A lone tyrosine is the only aromatic residue in this binding site, a largely helical surface of aliphatic side chains interspersed with polar and charged ones. The target is a bacterial mobilisation domain-containing protein from Pseudoalteromonas, and the binder is a 64-residue miniprotein of three helices.

Target sequence: MDSPEHKKDYQKQYMAEFRKHHKRVELNFTLAEYRDFKKAAQQEKLTVSQTVKNMAMAYQQQHYFIPAELKEKLDTLHFLIRNVANNINQIAHRSNTLQVMVHENELLMELKKLEDLVTEYTLKGLKK

Starting binder sequence: MSEIDEAAKSTIKEIKAIKKAIKQLKGPDEDKLLEALDVLEKMLQTTDDDEFAKLFEEFKKIMQ

Backbone model:
């Protein structure tokens, strides 16, 4: 059995190690801002702090915070478009003549533009 | 039949599914996306290298 002093020392060591790797930030919100964040947090069963952190991390890494149902549909469509892009590129390599007329880097760039545009369109449509 | 032809047929089915999803969403730029996907479908259907290259130029123009 752990003595009270050993358990207390363990918790002290844990918190010291935790603080070496974490920084705390304090934010002030207006009452209206807090109300909006609180509603979002309750819908996802998260704390307000966790909700704000998730939103900030998604924005910083250019990830959108997407409800799970919409994410599944987006992932499926993204996978299909990536398959389309890969197969078109493979087919473009069917002959040396075609490889001269259609530059691989240019083809891949244009297909990436399409992938991004369909992703953006789908996010806007599914968020309605 | 070559593996390229089978891949093209499978990819055309994927493009049609994408077009269907786009039509159901009724979002902005629907016509641009459908036109671009139609051109890609034609590129997959042709065995003529000159036609493929011409369609790619059309695709690039749409994506500008």
């Amino acid at each position: 059995m752990d003595s009270p002093e050993h358990k207390k020392d363990y918790q002290k060591q844990y918190m010291a190690e935790f603080r070496k790797h974490h920084k705390r930030v304090e934010l002030n919100f207006t009452l209206a801002e807090y109300r909006d964040f609180k509603k979002a947090a309750q819908q996802e069963k998260l704390t307000v702090s966790q909700t704000v952190k998730n939103m900030a991390m998604a924005y910083q890494q250019q990830h959108y915070f997407i409800p799970a149902e919409l994410k599944e549909k987006l992932d499926t469509l993204h996978f299909l478009i990536r398959n389309v892009a890969n197969n078109i590129n493979q087919i473009a390599h069917r002959s040396n003549t075609l490889q001269v007329m259609v530059h691989e880097n240019e083809l891949l760039m244009e297909l990436k533009k399409l992938e991004d545009l369909v992703t953006e369109y789908t996010l806007k449509g599914l968020k309605k | 039949m070559s593996e390229i032809d089978e891949a093209a047929k499978s990819t055309i089915k994927e493009i049609k599914a994408i077009k269907k999803a786009i039509k159901q969403l009724k979002g902005p730029d629907e016509d641009k996306l459908l036109e671009a996907l139609d051109v890609l479908e034609k590129m997959l259907q042709t065995t003529d290298d000159d036609e493929f290259a011409k369609l790619f130029e059309e695709f690039k123009k749409i994506m500008q």

All structures and binding effects described here are computed, and would need experiments to confirm them. Each round makes one or more substitutions in the current lead, which is initially the starting binder. Every target residue mentioned is numbered 70 or above, so lower numbers always belong to the binder.

With p.Ile4Leu/p.Leu25Lys/p.Phe56Asn in place, the binder is predicted to underperform the current lead by a wide margin. In the lead, Ile4 lies against target Ile91 and Arg94, Leu25 against Tyr121, Thr122 and Leu126, and Phe56 against Val102, Glu106, Leu107 and Glu110. The variant cannot be placed reliably on the target. Making two hydrophobic contact residues polar is a plausible cause, though the three effects cannot be separated.

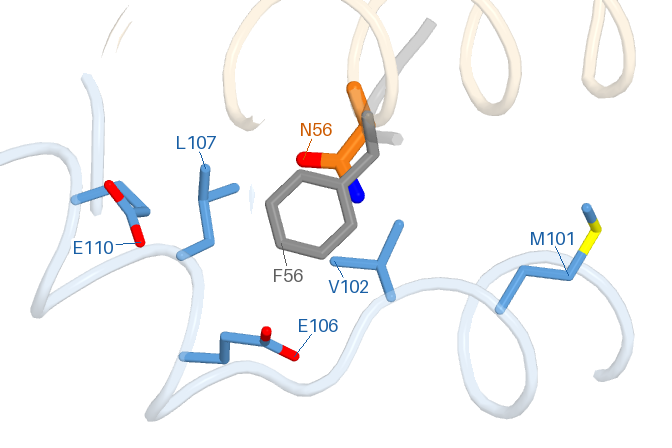
Binder p.Phe56Asn near target Val102, Glu106, Leu107 and Glu110, with the old side chain gray, the new one orange and target residues blue. These views use one predicted model apiece and draw its polar contacts as dashes; some don't hold up in repeat predictions, and the text doesn't count them.

In this binder, p.Ile4Gln is not expected to alter binding appreciably. Glutamine gives up the isoleucine's contacts with target Ile91 and Arg94 and finds no stable partner, while binder Phe52 picks up Ile91. Position 4 appears to contribute little, and the starting design remains the lead.

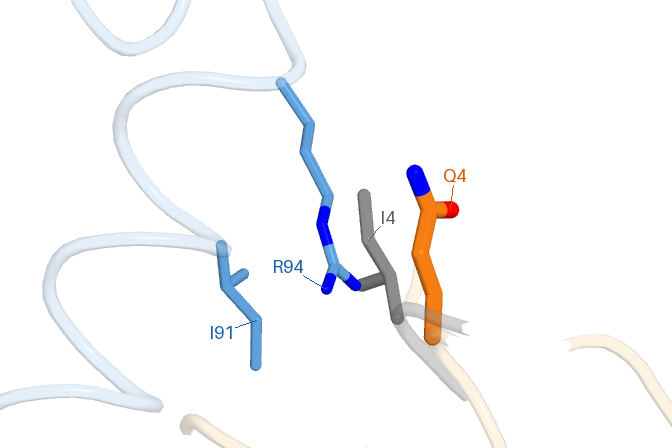
Binder p.Ile4Gln beside target Ile91 and Arg94.

In predicted binding, the p.Leu25Lys/p.Phe52Leu/p.Ala53Ile variant is severely impaired. Lys25 keeps target Tyr121 but loses Thr122 and Leu126, and Leu52 keeps Leu98 but loses Ala92 and Val102. Position 53 exchanges its contact with Met101 for a glancing approach to Thr97. Packing thins at both ends of the site, and either loss could contribute.

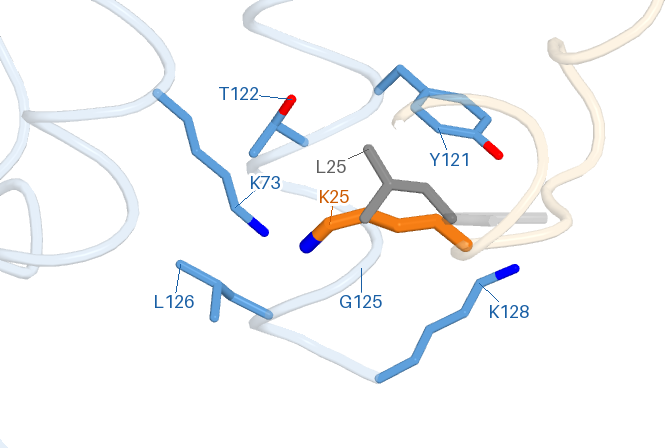
Binder p.Leu25Lys near target Tyr121, Thr122 and Leu126.

With p.Phe52Tyr alone, the modelled binder falls far behind the current lead. The ring leaves target Ala92, Leu98 and Val102 for Val100, and nearby binder residues Asp49 and Ala53 lose Leu98 and Met101, respectively. The likely reading is that this nonpolar recess cannot accommodate an added hydroxyl.

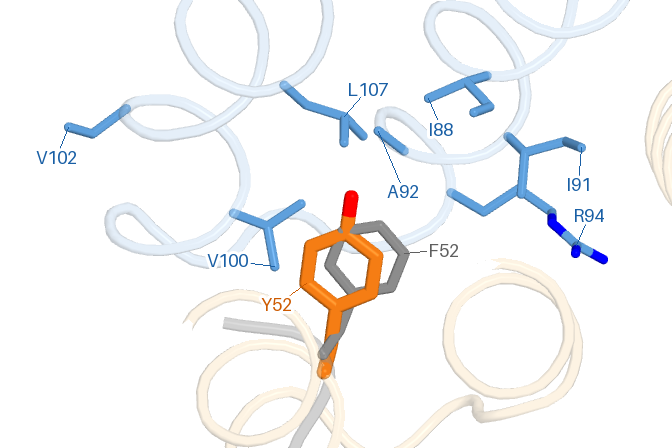
Binder p.Phe52Tyr among target Ile91, Ala92, Val100 and Val102.

In the next round, p.Ala7Leu boosts predicted binding. Alanine only grazes target Asn87, whereas leucine rests against Asn87, Gln90 and Ile91, apparently filling vacant space along the target helix. Elsewhere, binder Asp29 gains a salt bridge to Lys124, and Ala21 and Leu33 gain packing, although Ile4 and Leu25 lose some. This variant becomes the current lead.

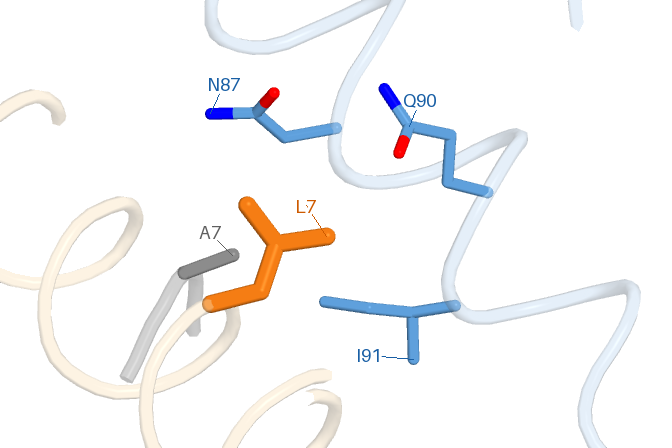
Binder p.Ala7Leu opposite target Asn87, Gln90 and Ile91.

Computed binding of the p.Phe52Leu variant is greatly impaired. In the new lead, the phenylalanine touches target Leu98 and Val102; leucine keeps Leu98 but trades Val102 for Thr97 and Met101. Binder Leu44 also leaves Ile88, and the Thr46 backbone loses its hydrogen bond to Arg94. Taken with the tyrosine result, this suggests that the position needs the shape of a plain phenyl ring as well as its hydrophobicity.

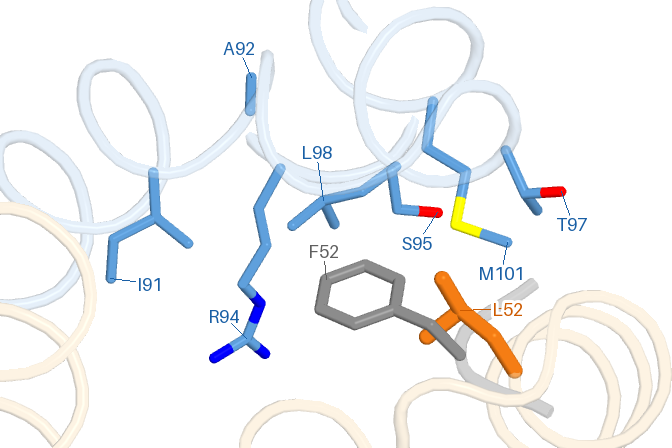
Binder p.Phe52Leu near target Thr97, Leu98 and Met101.

With p.Leu44Tyr in place, the binder is expected to do far worse than the current lead. Leucine contacts target Ile88 and Ile91. Tyrosine keeps both and adds hydrogen bonds to Asn87, to the backbone of Val84 and Ile88 and, through its own backbone, to Arg94. However, binder Leu40 loses Ile88 and Ala21 loses Leu77. The added contacts do not explain the result; crowding, or the cost of stripping water from the hydroxyl, may outweigh them.

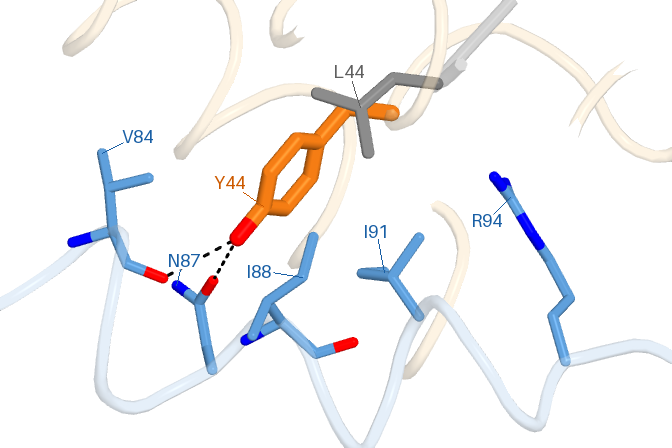
Binder p.Leu44Tyr beside target Val84, Asn87, Ile88 and Ile91.

In this binder, p.Ala21Asn/p.Gly27Asn/p.Leu33Ile is predicted to strengthen binding. Position 21 stays against target Leu77, and position 33 against Leu117, Val118 and Tyr121. Where Gly27 offers Tyr121 only a backbone hydrogen bond, Asn27 leans on that residue and bonds to its main chain. Binder Ile22 gains Val118, while Pro28 loses its packing against Lys124. A closer fit around the tyrosine may be responsible, but no substitution is tested alone. All three are carried forward.

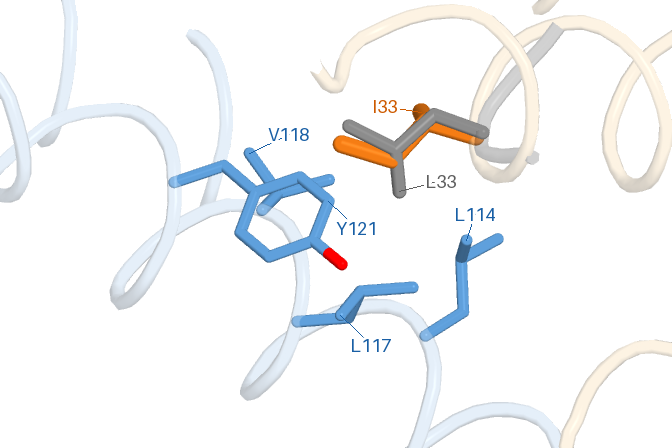
Binder p.Leu33Ile facing target Leu114, Leu117, Val118 and Tyr121.

In modelled binding, the p.Ile18Ala/p.Gln24Met/p.Phe56His variant is strongly impaired. Ile18 spans target Leu77, Leu80 and Ile81, but alanine reaches only Leu80. His56 keeps Val102 and hydrogen-bonds to Glu110, yet loses the phenylalanine's contacts with Glu106 and Leu107. Position 24 hardly meets Lys73 in either form. Reduced hydrophobic cover probably contributes, as may the lost salt bridge from binder Asp49 to Arg94.

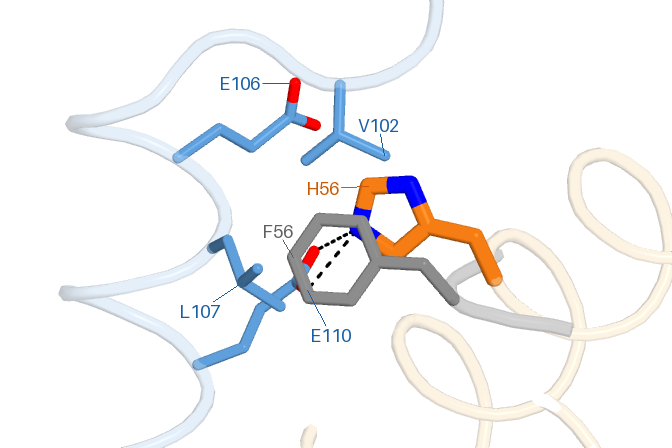
Binder p.Phe56His near target Val102, Glu106, Leu107 and Glu110.

With p.Glu14Gly/p.Asp50Leu in place, the binder is predicted to outperform the current lead. Glu14 lies on target Leu80 and hydrogen-bonds to Asn87, while glycine merely brushes Val84. Position 50 stays at the fringe of Met101. These direct contacts do not account for the gain, which may come from the surroundings settling: binder Ala17 now meets Leu80, Ile18 meets Val84 and Asn27 meets Lys124. Both substitutions join the lead.

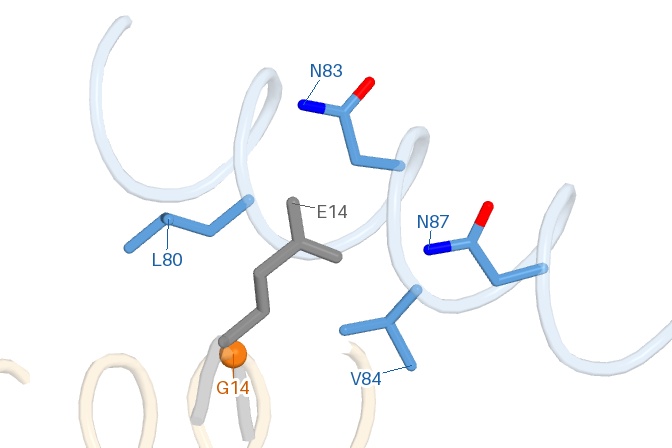
Binder p.Glu14Gly opposite target Leu80, Asn83, Val84 and Asn87.

Introducing p.Ala36Glu/p.Leu44Ile/p.Phe59Ile sharply reduces predicted binding. In the lead, Ala36 sits just within reach of target Leu114, Leu44 contacts Ile88, and Phe59 covers Glu110, Leu111 and Leu114. No dependable bound arrangement emerges for the variant. A charge near Leu114, altered branching beside Ile88 and the loss of a ring are all possible causes.

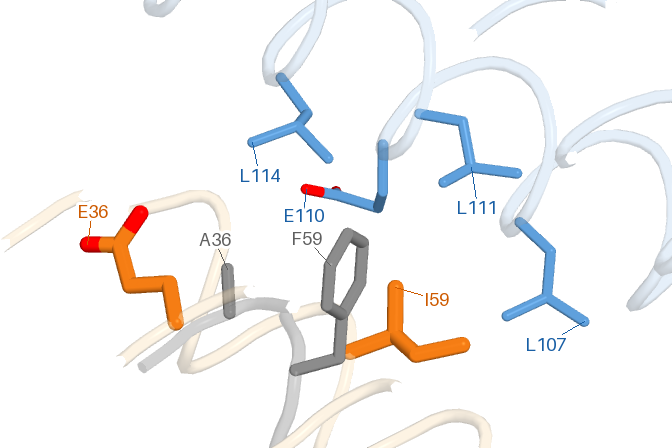
Binder p.Ala36Glu/p.Phe59Ile near target Leu107, Glu110, Leu111 and Leu114.

Binding-wise, the p.Asn21Ile/p.Ile22Val/p.Asn27Leu variant is predicted to be impaired. Position 21 keeps target Leu77. Ile22 engages Leu77, Val118 and Tyr121, but the shorter valine only skims Leu77. Leu27 moves to Val118, abandoning the asparagine's hydrogen bonds to Tyr121 and its contact with Lys124, and binder Leu25 loses Tyr121 and Thr122. Together these changes suggest a looser hold around the tyrosine.

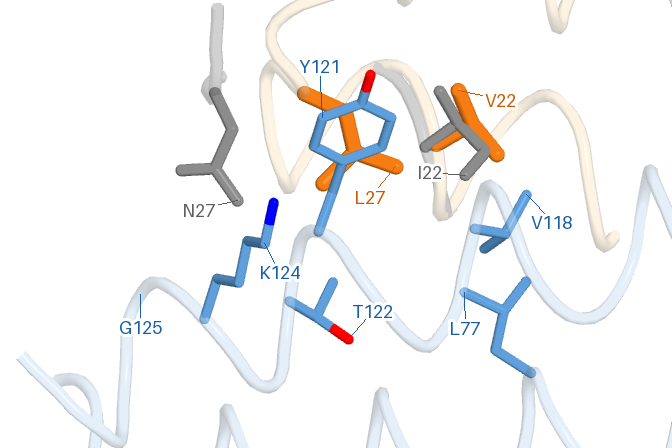
Binder p.Ile22Val/p.Asn27Leu among target Leu77, Val118, Tyr121 and Lys124.

With p.Glu30Arg/p.Asp48Asn/p.Phe59Trp in place, the modelled binder greatly underperforms the current lead. Arg30 still touches target Tyr121 but lacks the glutamate's hydrogen bond. Position 48 remains marginal to Arg94, and Trp59 has the same partners as phenylalanine. Backbone hydrogen bonds from binder Asn27 to Tyr121 and from Pro28 to Lys124 disappear. Either the charge reversal or the larger ring could be disturbing the fit.

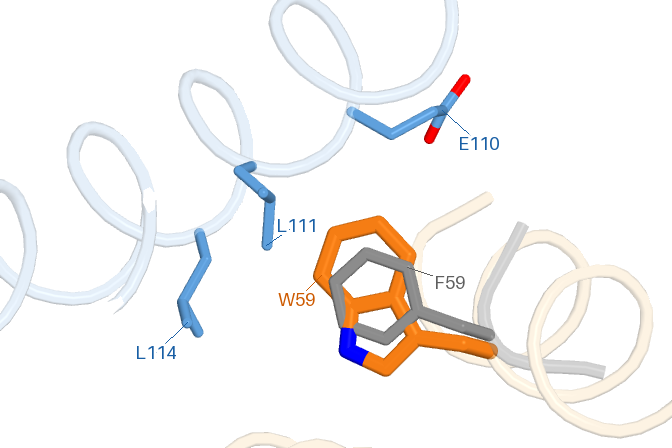
Binder p.Phe59Trp beside target Glu110, Leu111 and Leu114.

In this binder, p.Glu30Gln/p.Thr46Lys is expected to weaken binding greatly. Glu30 hydrogen-bonds to target Tyr121, and the Thr46 backbone to Arg94, but neither replacement holds a lasting contact. Binder Ile22 also parts from Val118 and Tyr121. Glutamine is a weaker hydrogen-bond acceptor than glutamate, and lysine brings positive charge near an arginine, so both may play a part.

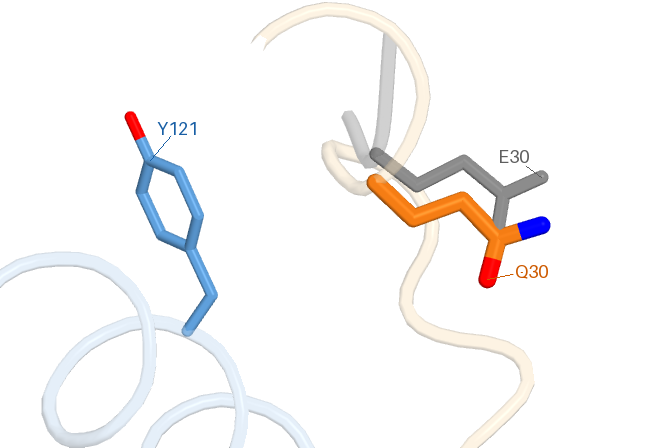
Binder p.Glu30Gln near target Tyr121.

Predicted binding of the p.Leu44Val/p.Leu50Phe/p.Phe52Tyr variant is heavily impaired. Val44 retains target Ile88, and Phe50 loses an already faint contact with Met101. Tyr52 again leaves Ala92, Leu98 and Val102 for Val100. Because that substitution causes the same shift and a large decline by itself in the starting design, it is the main suspect.

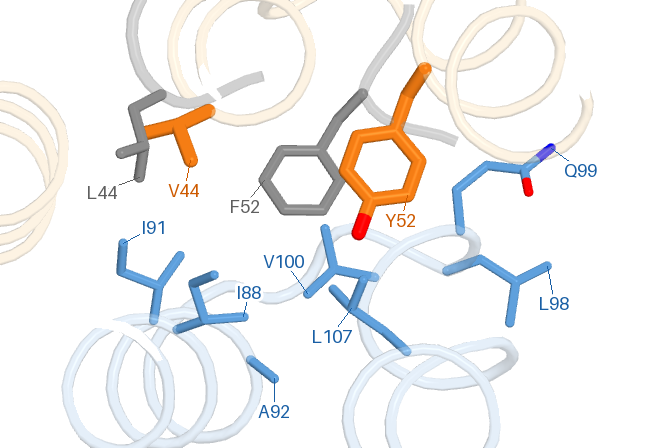
Binder p.Leu44Val/p.Phe52Tyr among target Ile88, Ala92, Leu98 and Val100.

With p.Ile18Ser/p.Leu50Met in place, the binder is computed to fall well short of the current lead. Ile18 fits against target Leu80, Ile81 and Val84, a patch that the small, polar serine scarcely reaches. Met50 makes fuller contact with Met101 than leucine does, without rescuing the design. As in the alanine variant, the patch seems to need more nonpolar bulk at position 18.

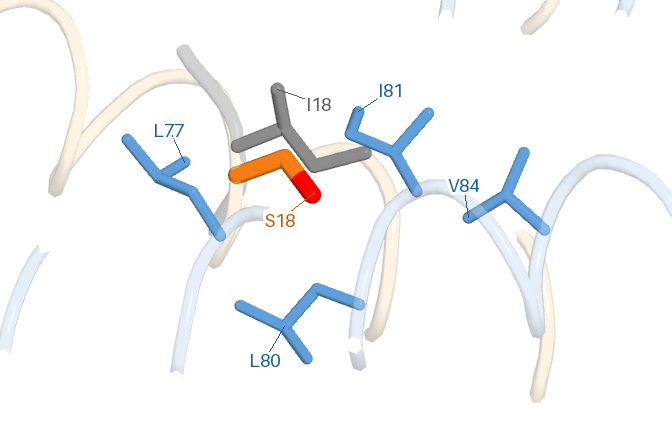
Binder p.Ile18Ser facing target Leu77, Leu80, Ile81 and Val84.

On its own, p.Pro28Ala greatly reduces predicted binding. Proline rests on target Lys124 and hydrogen-bonds to it through the backbone, whereas alanine only grazes Tyr121. Losses extend into the binder's first helix, where Ala17 leaves Leu80 and Ile18 leaves Val84. The rigid proline probably sets a loop shape that also positions this helix.

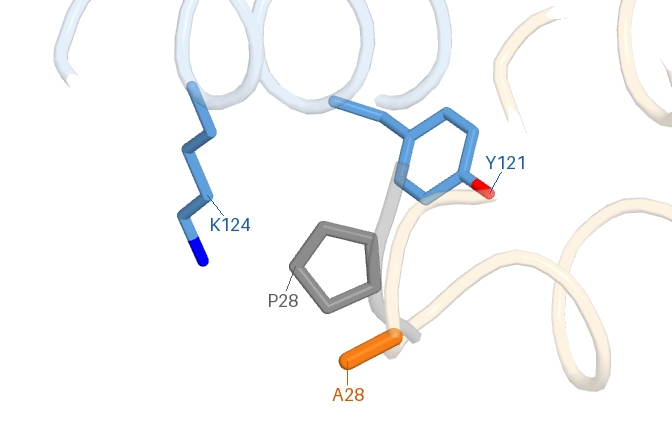
Binder p.Pro28Ala beside target Tyr121 and Lys124.

In computed binding, the p.Ile15Asp variant is severely impaired. Isoleucine sits against target Val84, and with aspartate the binder has no trustworthy placement. A carboxylate facing valine would have to shed water with no polar partner in return, which is a likely explanation.

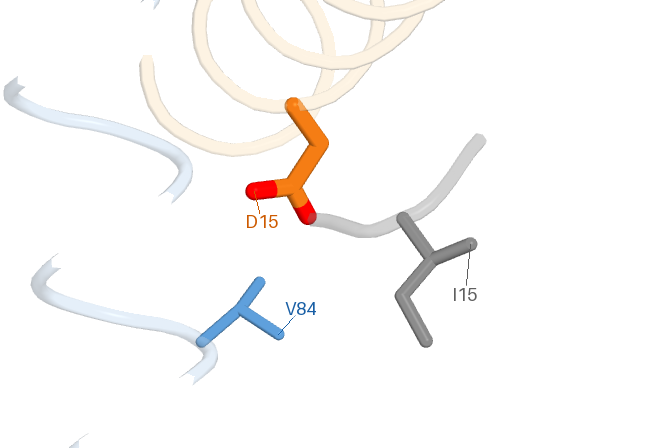
Binder p.Ile15Asp near target Val84, with the variant superimposed on the earlier design's pose.

With p.Asp48Glu/p.Met63Gly in place, the binder is predicted to underperform the current lead. Either acid at position 48 stays at the edge of target Arg94. Met63 lies across Lys113, Leu114 and Leu117, all of which glycine relinquishes. Lost packing and a more flexible helix end are plausible causes, although the pair is not separated.

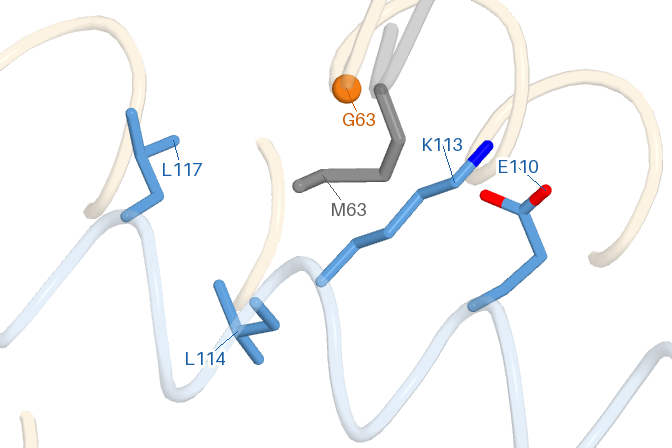
Binder p.Met63Gly near target Lys113, Leu114 and Leu117.

The best design overall carries p.Ala7Leu/p.Glu14Gly/p.Ala21Asn/p.Gly27Asn/p.Leu33Ile/p.Asp50Leu and is predicted to bind far better than the starting design, with a confidently modelled interface.

Final binder sequence: MSEIDELAKSTIKGIKAIKKNIKQLKNPDEDKILEALDVLEKMLQTTDDLEFAKLFEEFKKIMQ

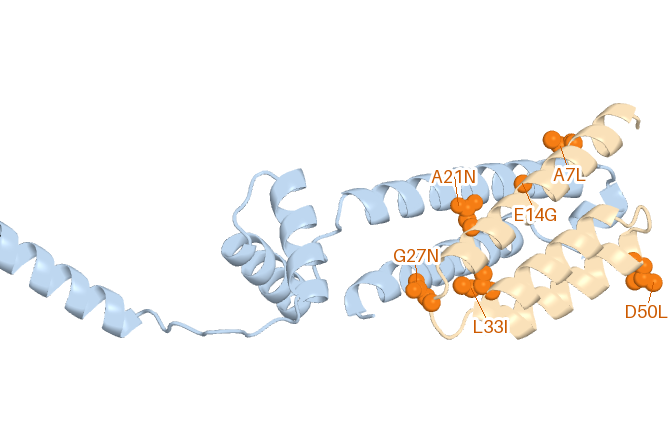
The final complex, with the target pale blue, the binder pale orange and side chains that differ from the start as orange spheres.

The predictions favor continuous nonpolar cover of the target's helices. From target Leu77 to Ile91, this means aliphatic side chains at binder positions 7, 15, 18, 22, 40 and 44, with leucine at 7 the one gain traced to a single substitution. The clearest shape requirement is phenylalanine at 52, against target Ala92, Leu98 and Val102. Binder Phe56, Phe59 and Met63 extend the cover toward Leu117 and appear worth keeping, though they are changed only in combinations.

Around target Tyr121 and Lys124, the favored binder has nonpolar residues at 25 and 33, proline at 28, and polar partners in Asn27, Asp29 and Glu30. At the other end, binder Asp49 and the backbone at 46 and 47 hold target Arg94. Position 4 tolerates glutamine, and positions 14 and 50 need little direct contact. The predictions argue against charge at 15, small side chains at 18, tyrosine at 44, leucine or tyrosine at 52, and removal of the loop proline. On this surface, they generally favor a well-fitting nonpolar side chain over extra hydrogen bonds that disturb the surrounding packing.